# Side-chain substitutions at a nanobody–galectin interface

The nanobody covers a patch of β-sheet on its target, a galectin, together with the loop and short helix near the target's C-terminus. Every structure and outcome here comes from computational prediction, so the effects on binding are plausible estimates rather than measurements.

Target sequence: MEYQLAVTDKTIKIGDGILVMGRVTPDAKRFDINLGRDRHNLLLHFNPRFETRDIVCNSKACGVWGQELRESLFPFQQGEEAKISISFDARAVTVTMPGNKEIKFPNRLGMDSAQFFSVAGDFKIKSVKFLNYYAPFAALN

Starting nanobody: QLQLVESGGGLVQAGGSMRLSCAASRNIRGYNFGWHRQAPGKQRELVAKIVFSRTNYADSVKGRFTISRDNTKNTVYLQMNSLKVEDTAVYYCAALEPLDLKMYWGQGTQVTVSS

Numbering runs sequentially along each chain, and residues belong to the binder unless assigned to the target. On the sheet, F52 of CDR2 covers target S87 and T94, while L99 of CDR3 lies across target K83, I84, S85 and T96. Near the C-terminus, the target presents the aromatic rings of Y133, Y134 and F137 to both loops.

Each variant is compared with its parent, the best design so far. Substitutions are carried forward only where stated.

## The CDR1 margin and the sheet face

With R29K+Y31T, the binder is expected to bind about as tightly as the parent. Both CDR1 positions originally only graze target N100. K29 now rests against target E102 and T31 hydrogen-bonds to target N100, but these peripheral contacts may do little more than replace interactions with water.

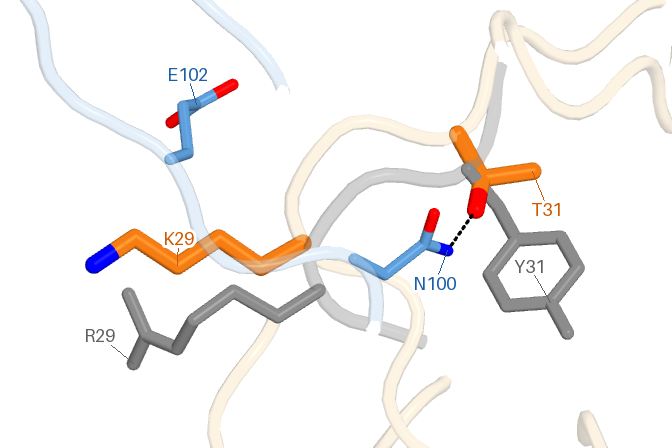
R29K+Y31T beside target N100 and E102, with old side chains gray, new ones orange and target residues blue. Here and below, any dashes link polar atoms that lie close in one sampled model; the text counts only contacts that most of the models share.

Against the target, F52S+P98F+L99W is predicted to perform far worse than the parent. F52 and L99 normally cover the sheet, while P98 in CDR3 meets target T96 and Y133. The variant cannot be placed reliably. Losing one ring while crowding two into CDR3 plausibly spoils the fit.

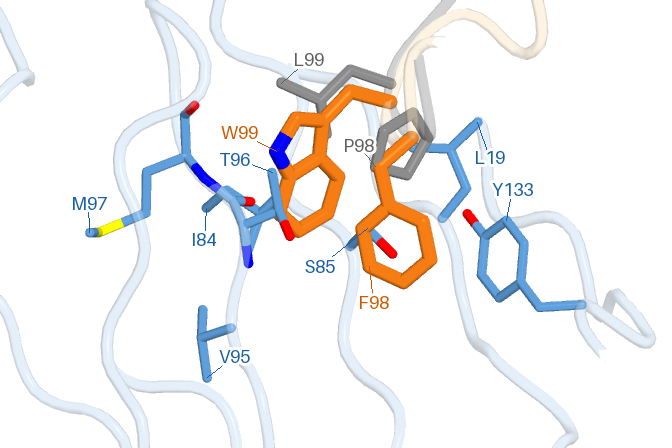
L99W and P98F overlaid on the parent pose, near target I84, S85, T96 and Y133.

The G30D+F52Y variant binds far worse in the prediction and has no dependable pose. G30 in CDR1 skims target N100 and E102, so an aspartate could be repelled by the glutamate. Tyrosine adds a hydroxyl where F52 already meets target S87, T94 and Y133. Either could be responsible.

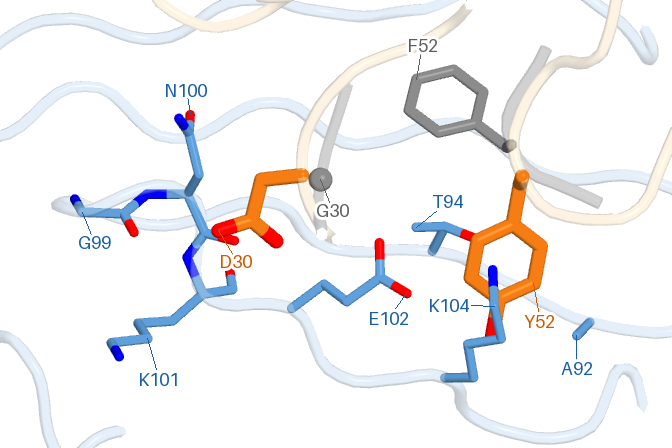
F52Y and G30D overlaid on the parent pose, near target T94, N100 and E102.

Predicted affinity for R29I+G30A+L101I is severely compromised, and no clear binding mode emerges. R29 and G30 make only glancing contact in the parent, whereas L101 in CDR3 nestles against target L19, L131 and Y133. Isoleucine's branching may suit that hydrophobic patch poorly, or alanine may restrict a CDR1 conformation that glycine allows.

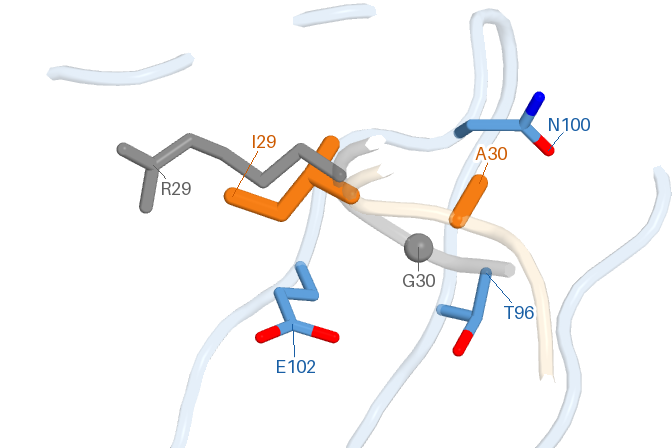
R29I and G30A overlaid on the parent pose, near target T96, N100 and E102.

## CDR2 and the aromatic tail

With F52G+R54S, the binder is expected to bind far less tightly. The substitutions remove the F52 ring from the sheet and shorten R54, which reaches target I14 and D89 and hydrogen-bonds to target Y134. This loss of CDR2 surface probably explains why the variant finds no settled position.

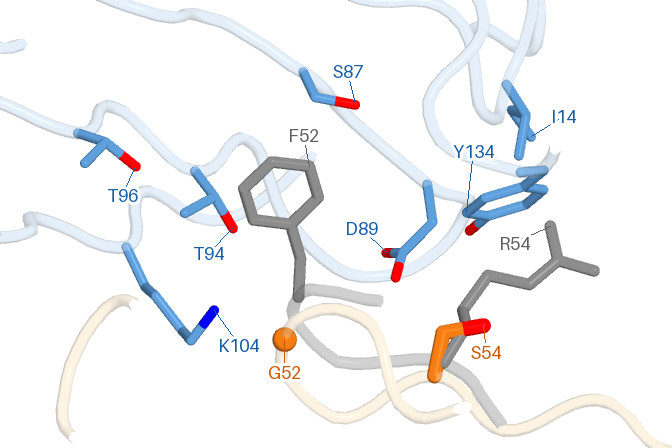
R54S and F52G overlaid on the parent pose, near target S87, D89, T94 and Y134.

V51I+L96F is predicted to perform worse against the target than the parent. V51 in CDR2 sits against target Y133 and Y134, and L96 in CDR3 against target F137. Both replacements remain hydrophobic but add bulk, which suggests limited room, although the new pose is too uncertain to confirm this.

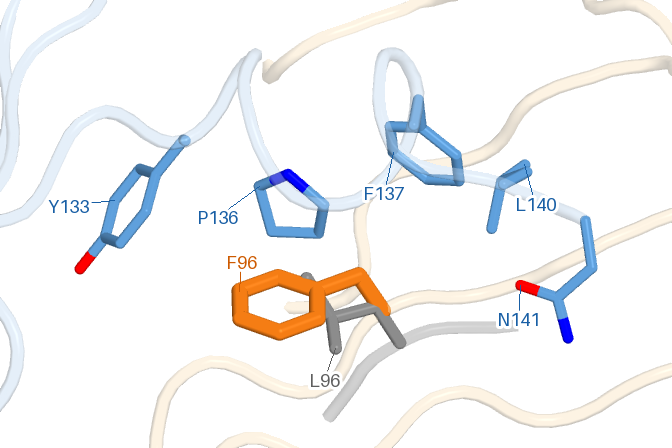
L96F beside target Y133, P136, F137 and L140.

The N32F+K49W+E97Y variant is modelled as binding about as well as the parent. In CDR1, F32 leans on target Y133 and F137, which asparagine only brushes. W49 in CDR2 keeps contact with target Y134 and F137 but loses lysine's hydrogen bond to the target backbone, while Y97 in CDR3 gains one to the backbone of target N100. V51 also leaves target Y133, and R54 leaves target D89, so gains and losses may cancel.

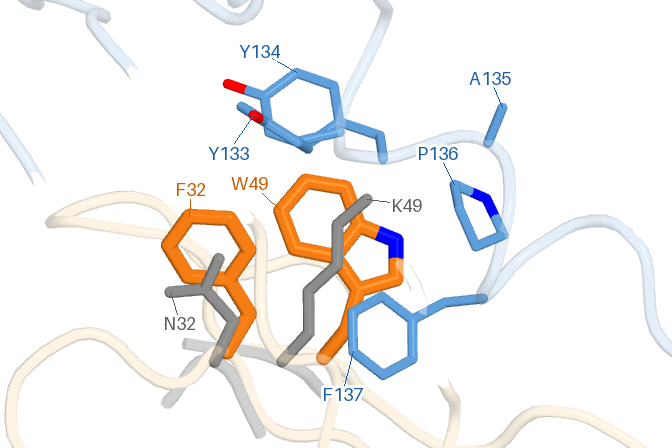
K49W and N32F beside target Y133, Y134 and F137.

For G34A+F52Y, computed affinity falls sharply and the pose is unresolved. Alanine adds a methyl group where G34 in CDR1 just reaches target F137. F52Y has now accompanied a large loss in different combinations, hinting that its hydroxyl fits poorly near target S87 and T94, though neither variant isolates it.

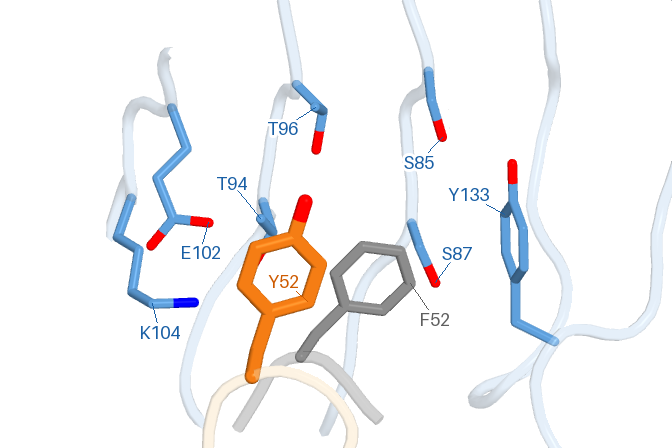
F52Y overlaid on the parent pose, near target S87, T94 and Y133.

## The hydrophobic patch and its polar surroundings

With F52M+A94S+L101I, much weaker binding is expected, without a well-defined complex. Flexible methionine replaces the flat ring on the sheet, serine brings polarity to the CDR3 contact between A94 and target F137, and isoleucine reshapes the contact with target L19, L131 and Y133. Each could loosen the packing.

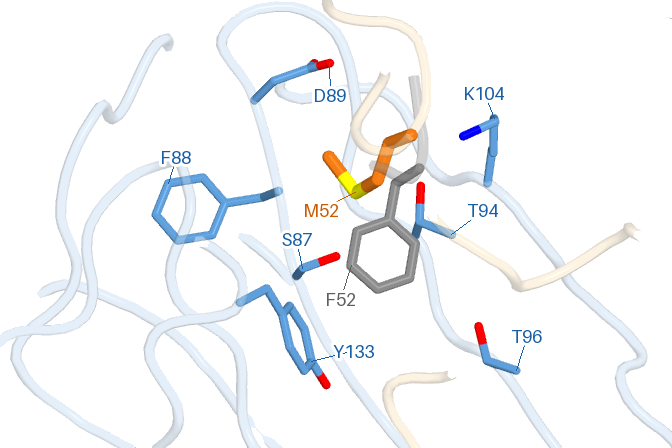
F52M beside target S87, T94 and Y133.

Against the target, G30S+R54T+L101P is predicted to fare worse than the parent. The substitutions replace the glycine near target N100, shorten the side chain bonded to target Y134, and withdraw leucine from target L19 and L131. Proline could also distort CDR3, but without a trustworthy pose the cause remains open.

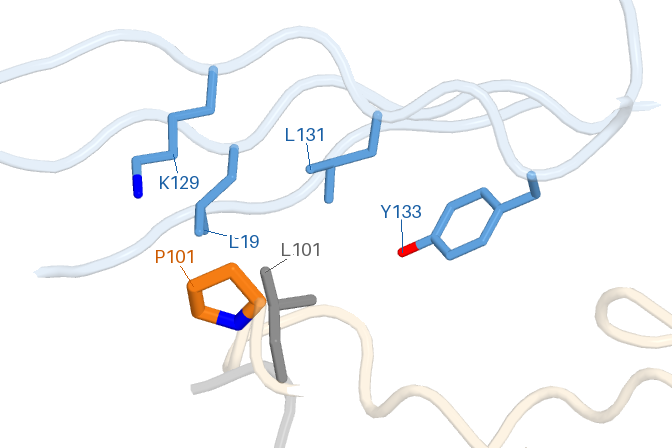
L101P beside target L19, L131 and Y133.

The K49I+L99V+L101M variant is predicted to bind about as well as the parent. I49 stays against target Y134 and F137 without lysine's hydrogen bond. V99 keeps target K83 but trades its other sheet contacts for target L19, while M101 retains target L131 and Y133. Framework H36 gains a hydrogen bond to the backbone of target F137, and R54 no longer lies against target Y134. These sites appear to tolerate some hydrophobic rearrangement.

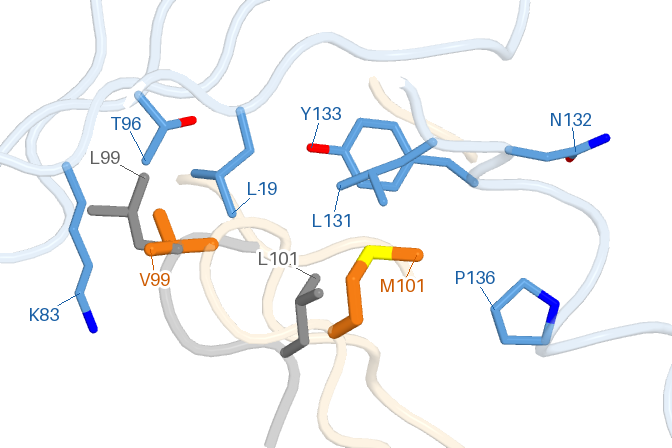
L99V and L101M beside target L19, K83, L131 and Y133.

Modelled affinity for R29M+G30D+S53G is greatly reduced, and the binder's placement is uncertain. S53G deletes the CDR2 hydroxyl that bonds to target D89. Meanwhile, losing arginine and adding aspartate makes CDR1 more negative near target E102, which may compound the loss.

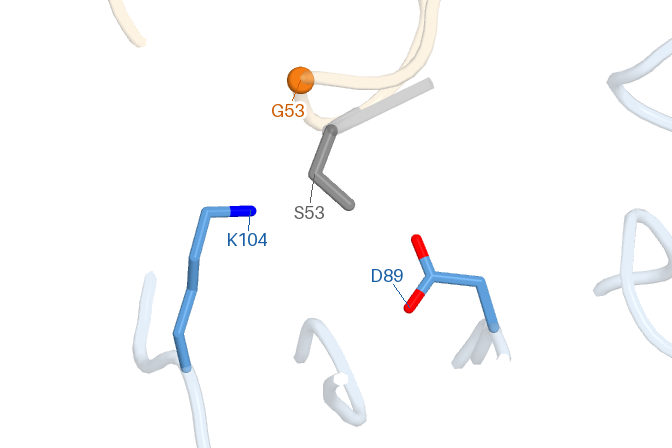
S53G overlaid on the parent pose, near target D89 and K104.

## Contacts spanning the tail and the sheet

With N32L+P98I+M103W, the binder is expected to bind far more tightly, and this variant becomes the parent. L32 turns a faint approach to target Y133 into direct packing. I98 touches the same ring, although proline's backbone hydrogen bond to it and contact with target T96 disappear. W103 in CDR3 takes methionine's place against target F137. Elsewhere, L96 parts from target F137 and L101 from target Y133. Better hydrophobic cover for that tyrosine is a possible explanation, but the contacts alone do not account for so large a gain.

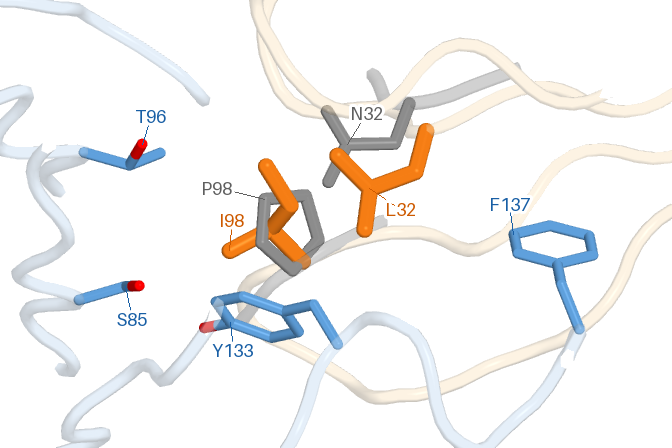
P98I and N32L beside target T96, Y133 and F137.

Y31L+N56A+L99Q is predicted to perform far worse than the new parent, with no convincing pose. Y31 and the CDR2 residue N56 lie only lightly against target N100 and Y134, respectively, whereas L99 spans target K83, I84, S85, T96 and now M97. Burying a polar amide at that well-packed site is the likeliest cost.

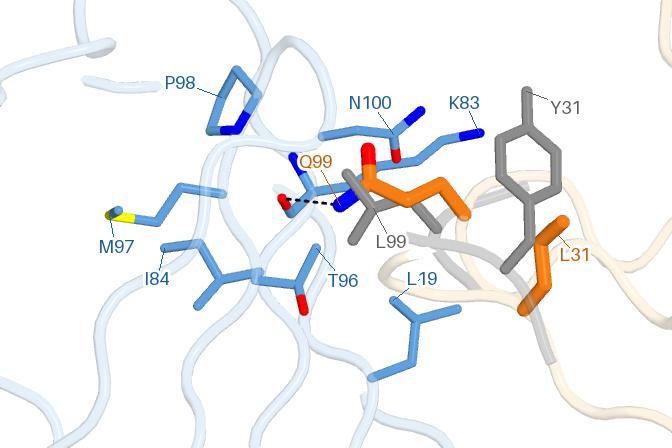
L99Q and Y31L beside target K83, I84, T96 and N100.

The R29G+R54T+E97D variant binds far worse in the model and adopts a different pose. G29 and D97 make no lasting target contact, so the hydrogen bond from E97 to target N100 is gone. Position 54 moves from target Y134 to target D89 and hydrogen-bonds to target S87. Aspartate may be too short to hold the original contact, though the shift obscures individual effects.

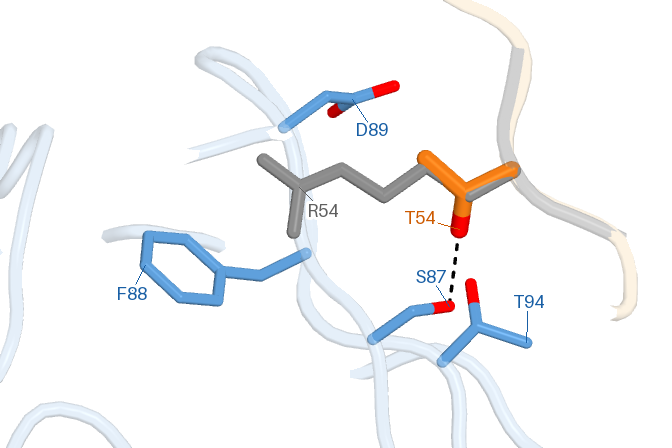
R54T near target S87 and D89, with the parent overlaid on the variant's pose.

Predicted affinity for R54T+W103M is improved, and both substitutions pass into the next parent. T54 keeps the contact with target Y134, and the restored M103 keeps that with target F137. L32 and L96 now also close onto target F137, while H36 loses touch with it. The slimmer methionine may let its neighbors settle around the ring, but its effect cannot be separated from that of R54T, which is evidently acceptable in this combination.

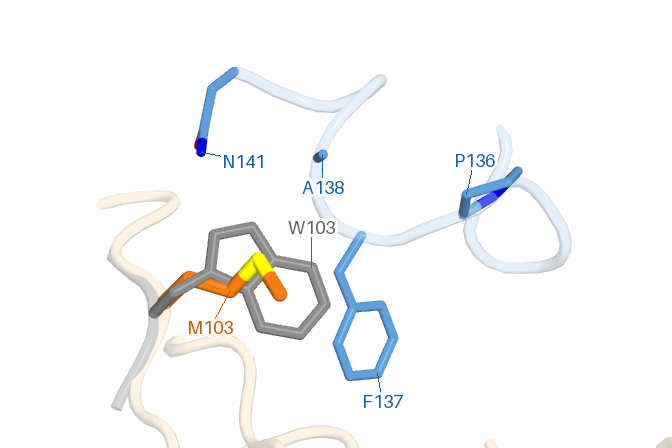
W103M beside target P136, F137, A138 and N141.

With F33M+L99N, the binder is expected to bind much less tightly, in an altered pose. Position 33 in CDR1 remains marginal, brushing target Y133 instead of target F137. N99 gives up leucine's sheet contacts and makes only a backbone hydrogen bond to target K129. As with glutamine, a polar side chain seems a poor substitute here, although F33M may also disturb the nanobody's own packing.

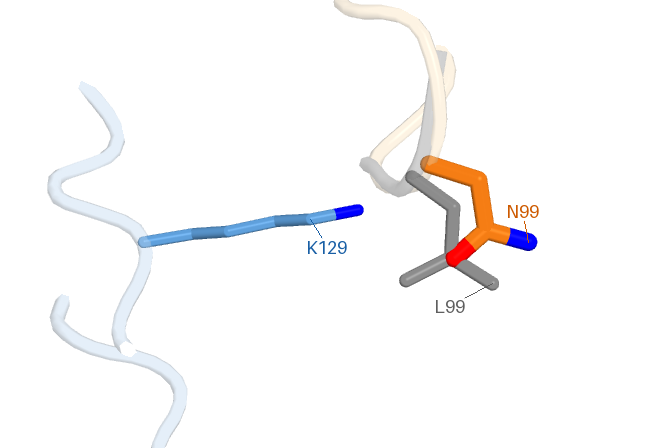
L99N near target K129, with the parent overlaid on the variant's pose.

## The interface as a whole

The best design carries N32L+R54T+P98I relative to the start. It is predicted to bind far better, with a confidently modelled interface.

Final nanobody: QLQLVESGGGLVQAGGSMRLSCAASRNIRGYLFGWHRQAPGKQRELVAKIVFSTTNYADSVKGRFTISRDNTKNTVYLQMNSLKVEDTAVYYCAALEILDLKMYWGQGTQVTVSS

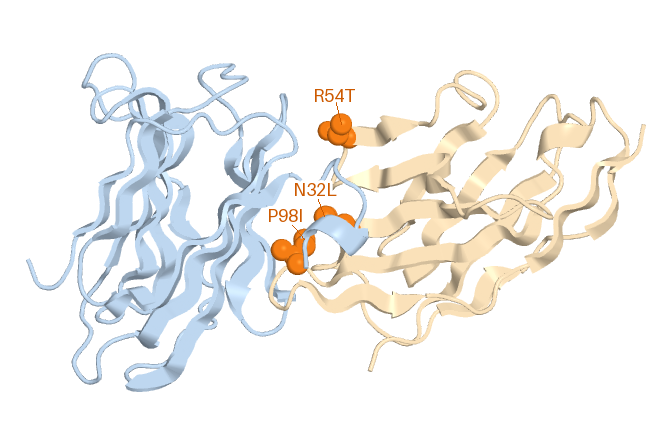
The final complex, with the target pale blue, the binder pale orange and side chains that differ from the start as orange spheres.

The predictions favor aliphatic side chains around the target's aromatic tail: L32 between target Y133 and F137, V51 against both tyrosines, and A94, L96 and M103 around target F137. I98 accompanies the large gain but has no clear contact in the final model, so its role is uncertain. On the sheet, they favor phenylalanine at 52 and leucine at 99 and 101, where valine and methionine, respectively, are tolerated together.

Polar contacts border this core. K49 bonds to the tail's backbone, S53 to target D89 and E97 to target N100, while D100 forms a salt bridge with target K83. Position 49 also accepts hydrophobic residues, and threonine suffices at 54.

The changes to avoid are replacing F52 or G30, placing an amide or tryptophan at 99, and placing isoleucine or proline at 101. Each accompanies predicted losses wherever it appears, although always alongside other substitutions.